Q: The target is a BolA family transcriptional regulator from Gammaproteobacteria: MSIQQSINASLKESFNPTELIIKNQSHLHKNHDEYRENSHFSVTIVSKCFEGISRINRHKMVYNSLRALLKKNIHALKIKAMTPQEYS

The starting binder is a nanobody, numbered sequentially along its chain: QVQLQESGGGLVQPGGSLRLSCAASGSFTFLNFMGWYRQAPGKQREQVATIFKNGTAFYADSVKGRFTISRDNAKNTVYLQMNSLKPEDTAVYYCNANYREPGSRADLSWGQGTQVTVSS

This is the structural model for those sequences.
């Protein structure tokens, strides 16, 4: 399973999102000495689970759900976490 | 289906303490996180605290340092220790749990709520 597929599976399991958009943005960092493939991702996640939750806590919850992947492979993760009402 | 049973609410004076409990039962294979929310009359329901299976906890700013969430994974039970209670903490407190049934997507279940009233 690819890193992106692993992110997708983990977030679907944890948050049952109505929208989940994952972009591999590693190519934007190819000029860095520490460049690695599959190291930079952008995630847009829409879930009822975020209702009543601050933006900071939404980010922390998403990071916590991806903790194992962040330790091994992912250098940077950009998160946009919204409720269905916020996304529409 | 996950059923949530809340207990421990009541009437308490300002500065007092209460401990809420919420036990999860039913058919499920996974409980990723459990949490407490509250809703005061005329207000939207807001997060109080959430705790993940690994024990990592997140709090609303308004309760940090006063409330502590904990869970007993063997009993599928979450607790909320509420100290230094203020009148502003008066609300119906709801437990929720994120769970997965076999072969299904994750889902979110809510309890019926327990009243906490902080008044002189």

A: All structures and binding effects discussed here are computed predictions rather than measurements.

Q: How would you describe the impact of Asn98Trp on binding?

A: Negligible, most likely. Asn98, in the binder's CDR3, hydrogen-bonds to the backbone of target Ser14. Tryptophan keeps that bond and lays its ring against target Phe15, Asn16, Lys48 and Cys49. Binder Arg100 also gains a hydrogen bond to the target's Glu13 backbone, and binder Asp107 a salt bridge with target Lys48. Why these additions bring no predicted gain is unclear. The starting design remains the parent, the best so far and the basis of the next trial.

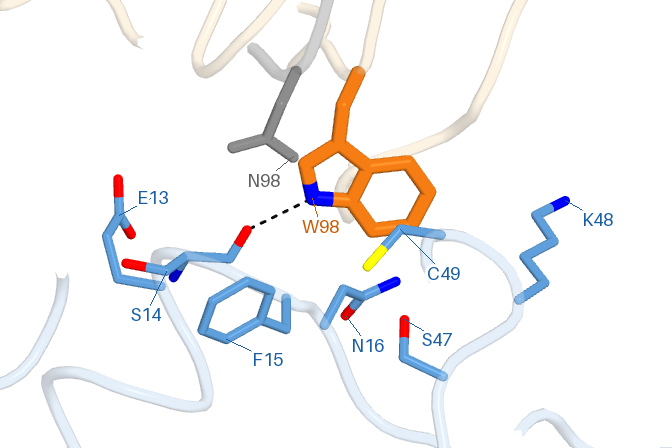
Asn98Trp beside target Ser14, Phe15, Asn16, Lys48 and Cys49, with the old side chain in gray, the new one in orange and target residues in blue. Each close-up shows one of several predicted models, with close polar atoms joined by dashes; only those that persist from model to model count as bonds in the text.

Q: Weaker or stronger: the binder with Thr56Val + Tyr59Leu?

A: Much weaker, by prediction. Both positions lie in CDR2. Valine rests against target Asn64 as threonine does, and the backbone at binder position 59 still hydrogen-bonds to target Asn57, so the contacts don't explain the drop. The swaps remove a hydroxyl and a phenol ring, but their effects can't be separated. Neither is kept.

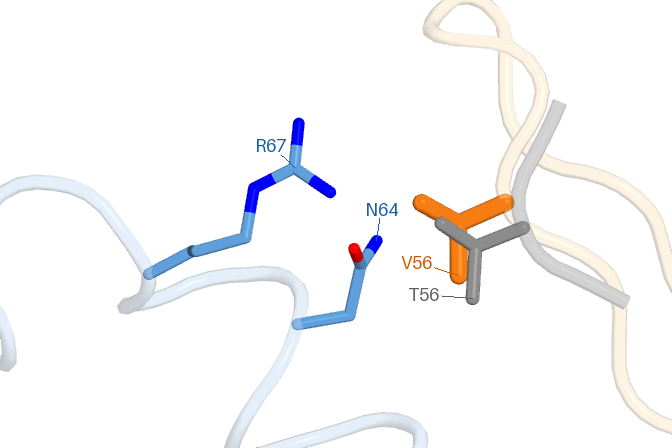
Thr56Val with target Asn64 and Arg67.

Q: Is Phe33Lys a neutral change as far as binding goes?

A: No, it's predicted to be severely detrimental. Phe33, in CDR1, sits against target Phe15, Cys49 and Met61, a nonpolar patch well suited to an aromatic ring. With lysine, the binder can't be placed reliably on the target. Plausibly, losing the ring and bringing a charge into that oily patch are both costly. Phe33 stays.

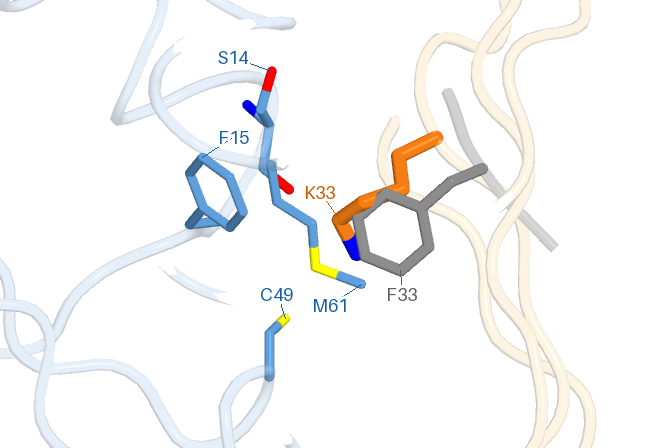
Phe33Lys with target Ser14, Phe15, Cys49 and Met61.

Q: How would you describe the impact of Tyr59Arg on binding?

A: Negative, most likely. This CDR2 residue bonds to target Asn57 through its backbone, and arginine does the same, so the interface offers no direct explanation. Since the variant with leucine here also falls, the tyrosine ring may help support the binder's own structure. The parent is unchanged.

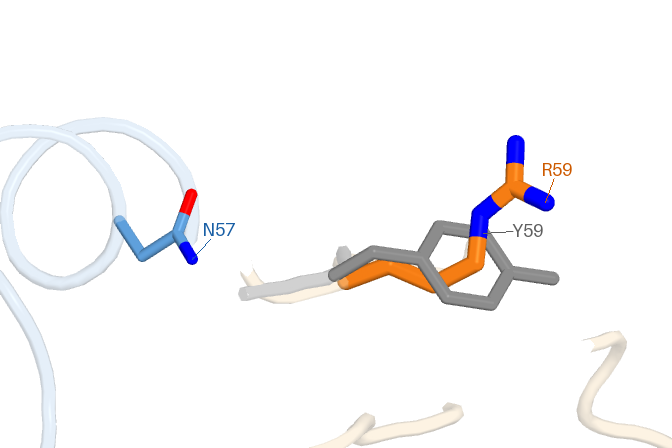
Tyr59Arg with target Asn57.

Q: Weaker or stronger: the binder with Phe33Val + Phe58Arg?

A: Far weaker in the prediction, with no dependable binding arrangement. Binder Phe33 covers the nonpolar patch, while Phe58 in CDR2 lies against target Lys60, Met61 and Asn64. Valine has much less reach than a ring, and arginine would bring positive charge near target Lys60. Either could be responsible, and both are dropped.

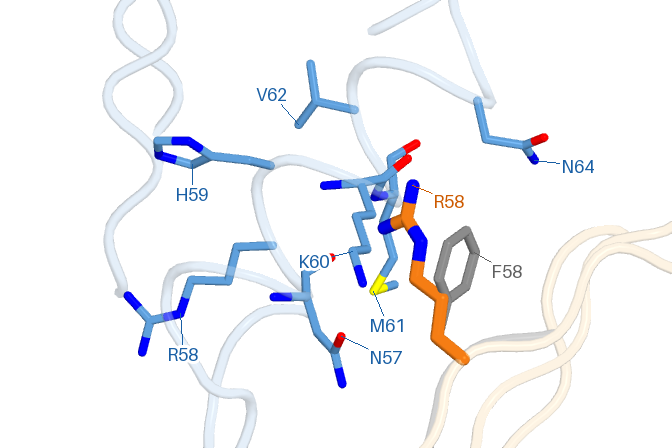
Phe58Arg, with the variant laid onto the parent's pose, near target Asn57, Lys60, Met61 and Asn64.

Q: Is Asn98Met + Asp107Glu a neutral change as far as binding goes?

A: No, it's predicted to be beneficial. Both swaps are in CDR3. Met98 gives up asparagine's hydrogen bond to the target's Ser14 backbone and settles against target Phe15 and Cys49. Asp107 has no lasting contact, and Glu107 only grazes target Asn16. Binder Phe33 meanwhile loses touch with target Met61.

A flexible, nonpolar methionine may fit this patch better than either polar asparagine or bulky tryptophan, though the credit belongs to the pair. This design becomes the parent.

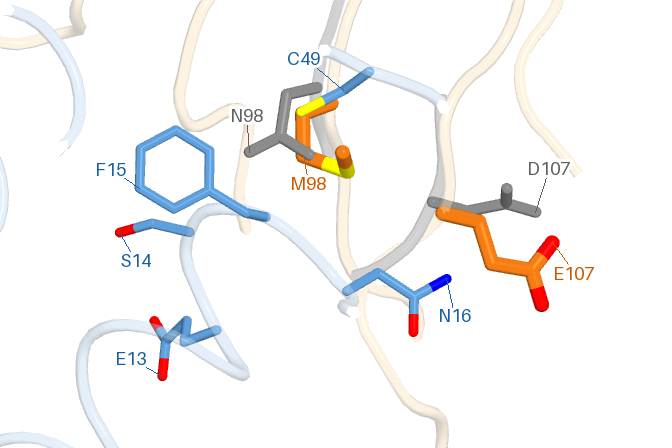
Asn98Met + Asp107Glu with target Ser14, Phe15, Asn16 and Cys49.

Q: How would you describe the impact of Phe52Leu + Phe58Val on binding?

A: Strongly negative, most likely. In the parent, Phe52 of CDR2 contacts target Phe15 and Met61, whereas leucine meets target Asn64 instead. Val58 keeps target Lys60 and picks up Asn57, but lets go of Met61 and Asn64. Binder Asn32 gains a hydrogen bond to the target's Glu13 backbone, while binder Arg105 leaves target Asn16. Neither smaller side chain reaches Met61, which suggests that covering this methionine matters. Both rings stay.

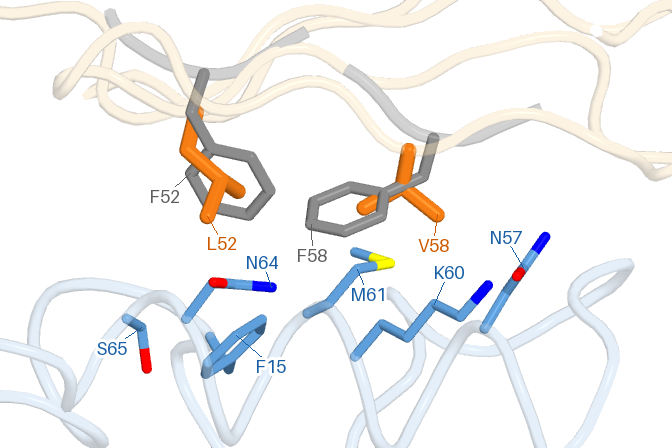
Phe52Leu + Phe58Val with target Phe15, Asn57, Lys60, Met61 and Asn64.

Q: Weaker or stronger: the binder with Phe33Ile + Thr50Ile?

A: Much weaker, as modelled. Ile33 retains target Phe15 but loses Cys49. In CDR2, Thr50 only brushes target Met61, and isoleucine makes fuller contact with it. Binder Arg105 again parts from target Asn16. Nonpolar character alone may be insufficient at position 33, where a branched chain can't mimic a flat ring, but Ile50 could share the blame. The pair is discarded.

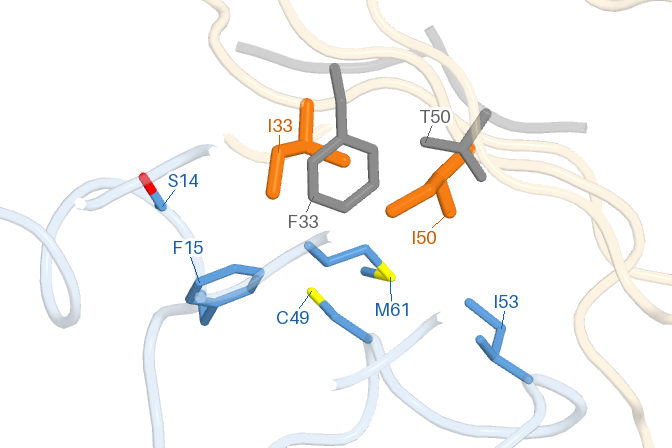
Phe33Ile + Thr50Ile with target Phe15, Cys49, Ile53 and Met61.

Q: Is Phe58Tyr a neutral change as far as binding goes?

A: No, it's expected to be detrimental. Tyrosine keeps the ring's contacts with target Lys60, Met61 and Asn64 and adds a hydrogen bond to the Lys60 backbone. Binder Phe30 also comes against target Glu13. Nothing here obviously accounts for a loss. One possibility is that the hydroxyl pays more to shed its water than the new bond returns. Phe58 is retained.

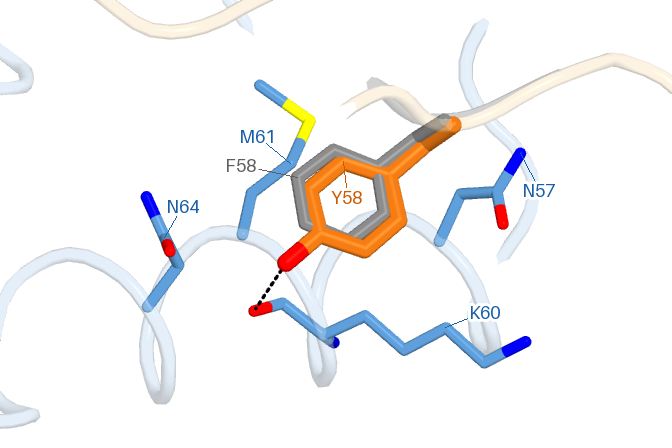
Phe58Tyr with target Asn57, Lys60, Met61 and Asn64.

Q: How would you describe the impact of Phe58Tyr + Arg105Ile on binding?

A: Negative, most likely. Tyr58 makes the same contacts as before, and binder Phe30 again meets target Glu13. In CDR3, Ile105 leans on target Asn16 just as arginine does, so that contact needs no charge. Tyrosine alone already gives a predicted loss, and isoleucine fails to rescue it. The parent stands.

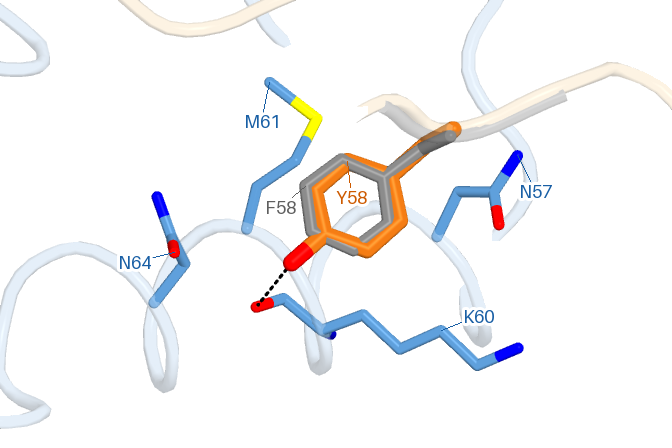
Phe58Tyr, from the variant also carrying Arg105Ile, with target Asn57, Lys60, Met61 and Asn64.

Q: Weaker or stronger: the binder with Thr50Glu + Arg105Val?

A: Far weaker, the prediction says, and no convincing complex emerges. Binder Thr50 lies at the edge of target Met61, and Arg105 against target Asn16. Since that second contact survives with isoleucine, a relative of valine, suspicion falls more on glutamate, whose charge would sit beside a nonpolar surface. That remains an inference, and neither swap goes forward.

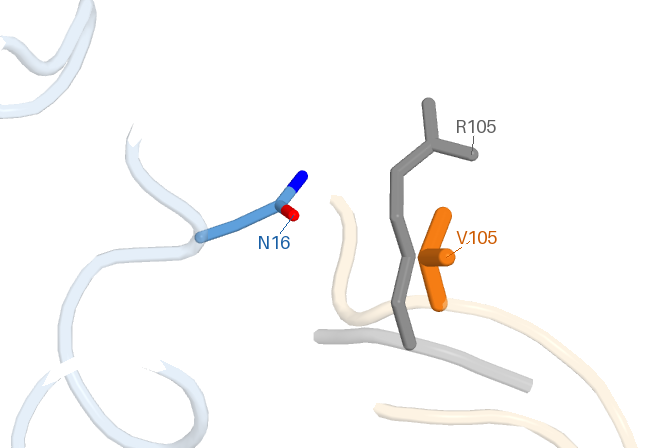
Arg105Val with target Asn16.

Q: Is Phe58Arg a neutral change as far as binding goes?

A: No, it's predicted to be highly detrimental. The ring's contacts with target Lys60, Met61 and Asn64 give way to an uncertain placement of the whole binder, so this swap is disruptive even without Phe33Val. Binder Lys64 already lies near target Lys60, and another positive charge may add repulsion while uncovering Met61. Phe58 stays.

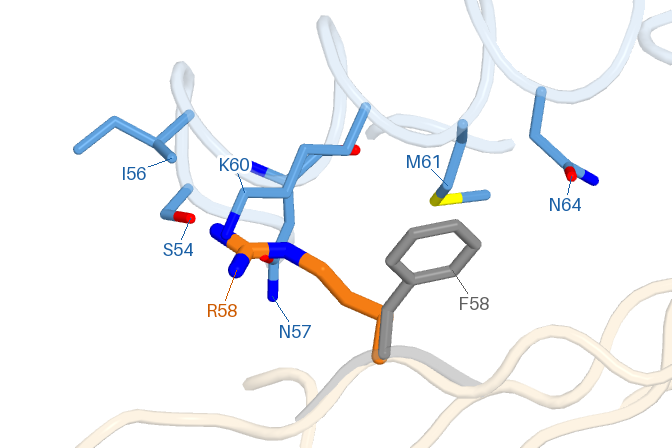
Phe58Arg, with the variant superimposed on the parent's pose, near target Ile56, Asn57, Lys60, Met61 and Asn64.

Q: How would you describe the impact of Phe52Ile on binding?

A: Negative, most likely. Isoleucine loses the ring's hold on target Phe15 and Met61 and only skims Asn64. Binder Phe33 picks up target Ser14 and Met61, but binder Asn32 loses its hydrogen bond to the Ser14 backbone. Binder Thr56 and Arg105 also slip away from target Asn64 and Asn16, respectively. As with leucine, an aliphatic chain seems unable to span the space the ring fills. The swap is dropped.

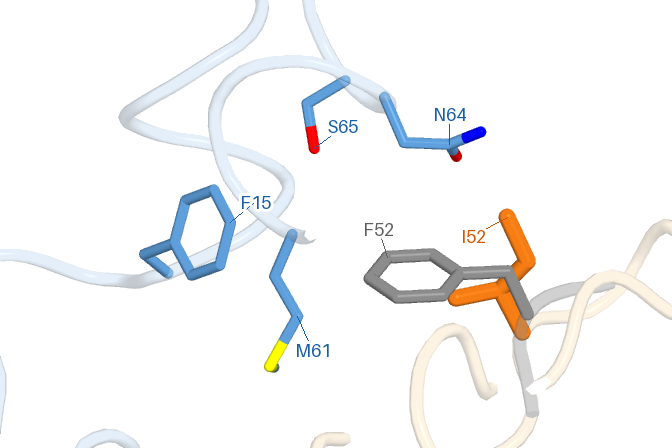
Phe52Ile with target Phe15, Met61, Asn64 and Ser65.

Q: Weaker or stronger: the binder with Thr50Trp?

A: Much weaker, by prediction. Where threonine hardly reaches target Met61, tryptophan presses against both Met61 and Ile53, yet binder Arg105 loses target Asn16. A large side chain here may wedge the surfaces out of register. With the isoleucine and glutamate variants also faring badly, this position probably has little spare room. Thr50 remains.

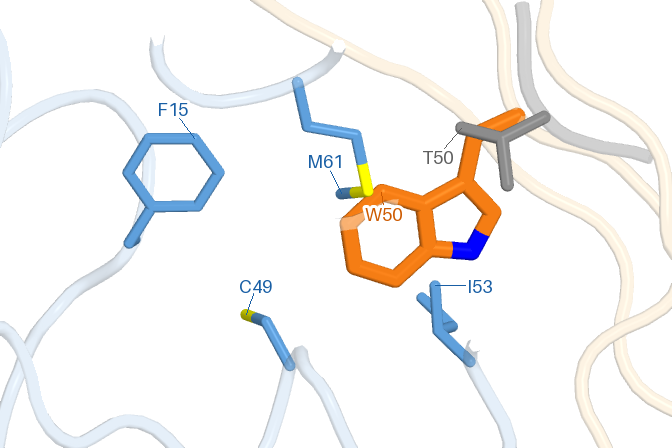
Thr50Trp with target Phe15, Cys49, Ile53 and Met61.

Q: Is Leu108Phe a neutral change as far as binding goes?

A: No, it's modelled as detrimental. Both residues at this CDR3 position touch target Cys49, but with phenylalanine, binder Met98 no longer does. Binder Asn32 loses a hydrogen bond to target Ser14, and binder Arg105 its contact with target Asn16, although binder Phe30 gains target Glu13. The larger ring may crowd its neighbors. Leu108 is kept.

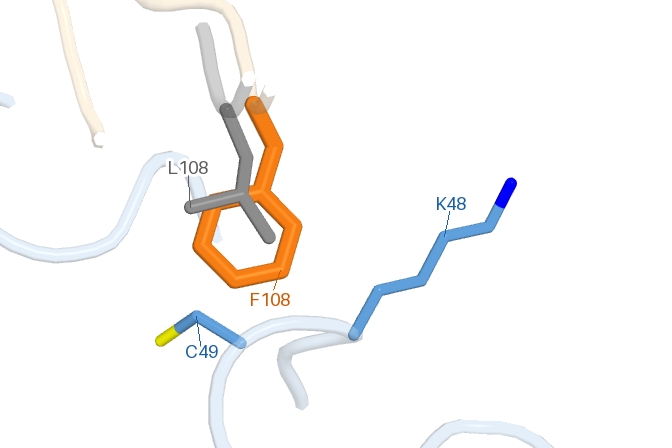
Leu108Phe with target Lys48 and Cys49.

Q: How would you describe the impact of Phe33Trp on binding?

A: Positive, most likely. Phenylalanine contacts target Phe15 and Cys49; tryptophan gives up Phe15, keeps Cys49 and hydrogen-bonds to the target's Ser14 backbone. Binder Asn32 shifts its bond from that backbone to the backbone of target Glu13. Binder Phe30 and Thr50 settle against target Glu13 and Met61, respectively, while binder Met98 leaves Cys49.

The indole probably works because it offers both a broad aromatic face and an NH donor, suiting a nonpolar patch bordered by backbone carbonyls. Lysine, valine and isoleucine all lack that face. This design becomes the parent.

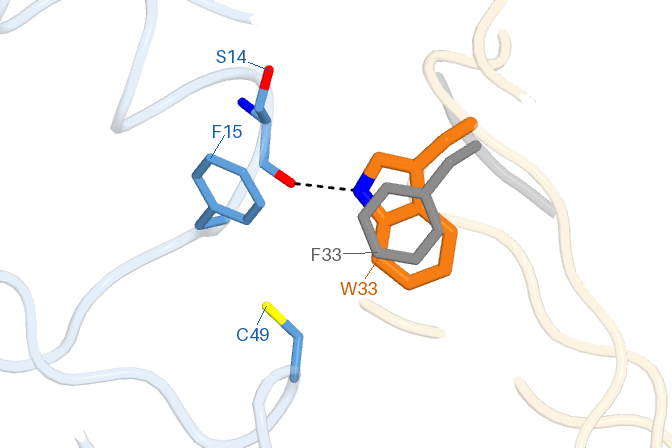
Phe33Trp with target Ser14, Phe15 and Cys49.

Q: Which design is best overall?

A: The one carrying Phe33Trp + Asn98Met + Asp107Glu. It is predicted to bind far better than the start, with a confidently modelled interface: QVQLQESGGGLVQPGGSLRLSCAASGSFTFLNWMGWYRQAPGKQREQVATIFKNGTAFYADSVKGRFTISRDNAKNTVYLQMNSLKPEDTAVYYCNAMYREPGSRAELSWGQGTQVTVSS

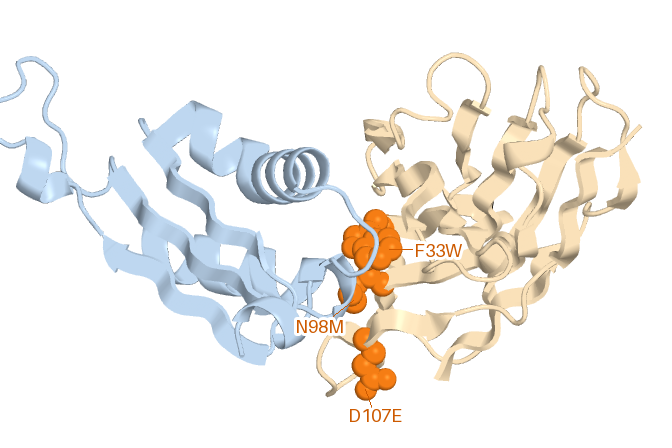
The whole final complex, with the target in pale blue, the binder in pale orange and the side chains that differ from the start as orange spheres.

Q: What does this target want from a binder?

A: The predictions favor well-fitted aromatic cover around target Phe15, Cys49 and Met61. On the binder, that means tryptophan at 33 and phenylalanine at both 52 and 58, with small threonine at 50 and leucine at 108. Methionine at 98, ultimately against target Ser14, Phe15 and Asn16, is favored together with glutamate at 107.

Around this core, the best model has binder Arg100 salt-bridged to target Glu13, and binder Thr56 hydrogen-bonded to target Arg67. Framework residues Tyr37 and Gln47 rest on target Ile53, while binder Gln47 and the Tyr59 backbone bond to target Asn57. Of these supporting positions, only 56 and 59 are varied, and the originals fare best.

The predictions argue against positive charge at binder positions 33 or 58, aliphatic replacements for the central rings, a hydroxyl on ring 58, and extra bulk at 50 or 108. They reward shape and chemical fit more consistently than added contacts.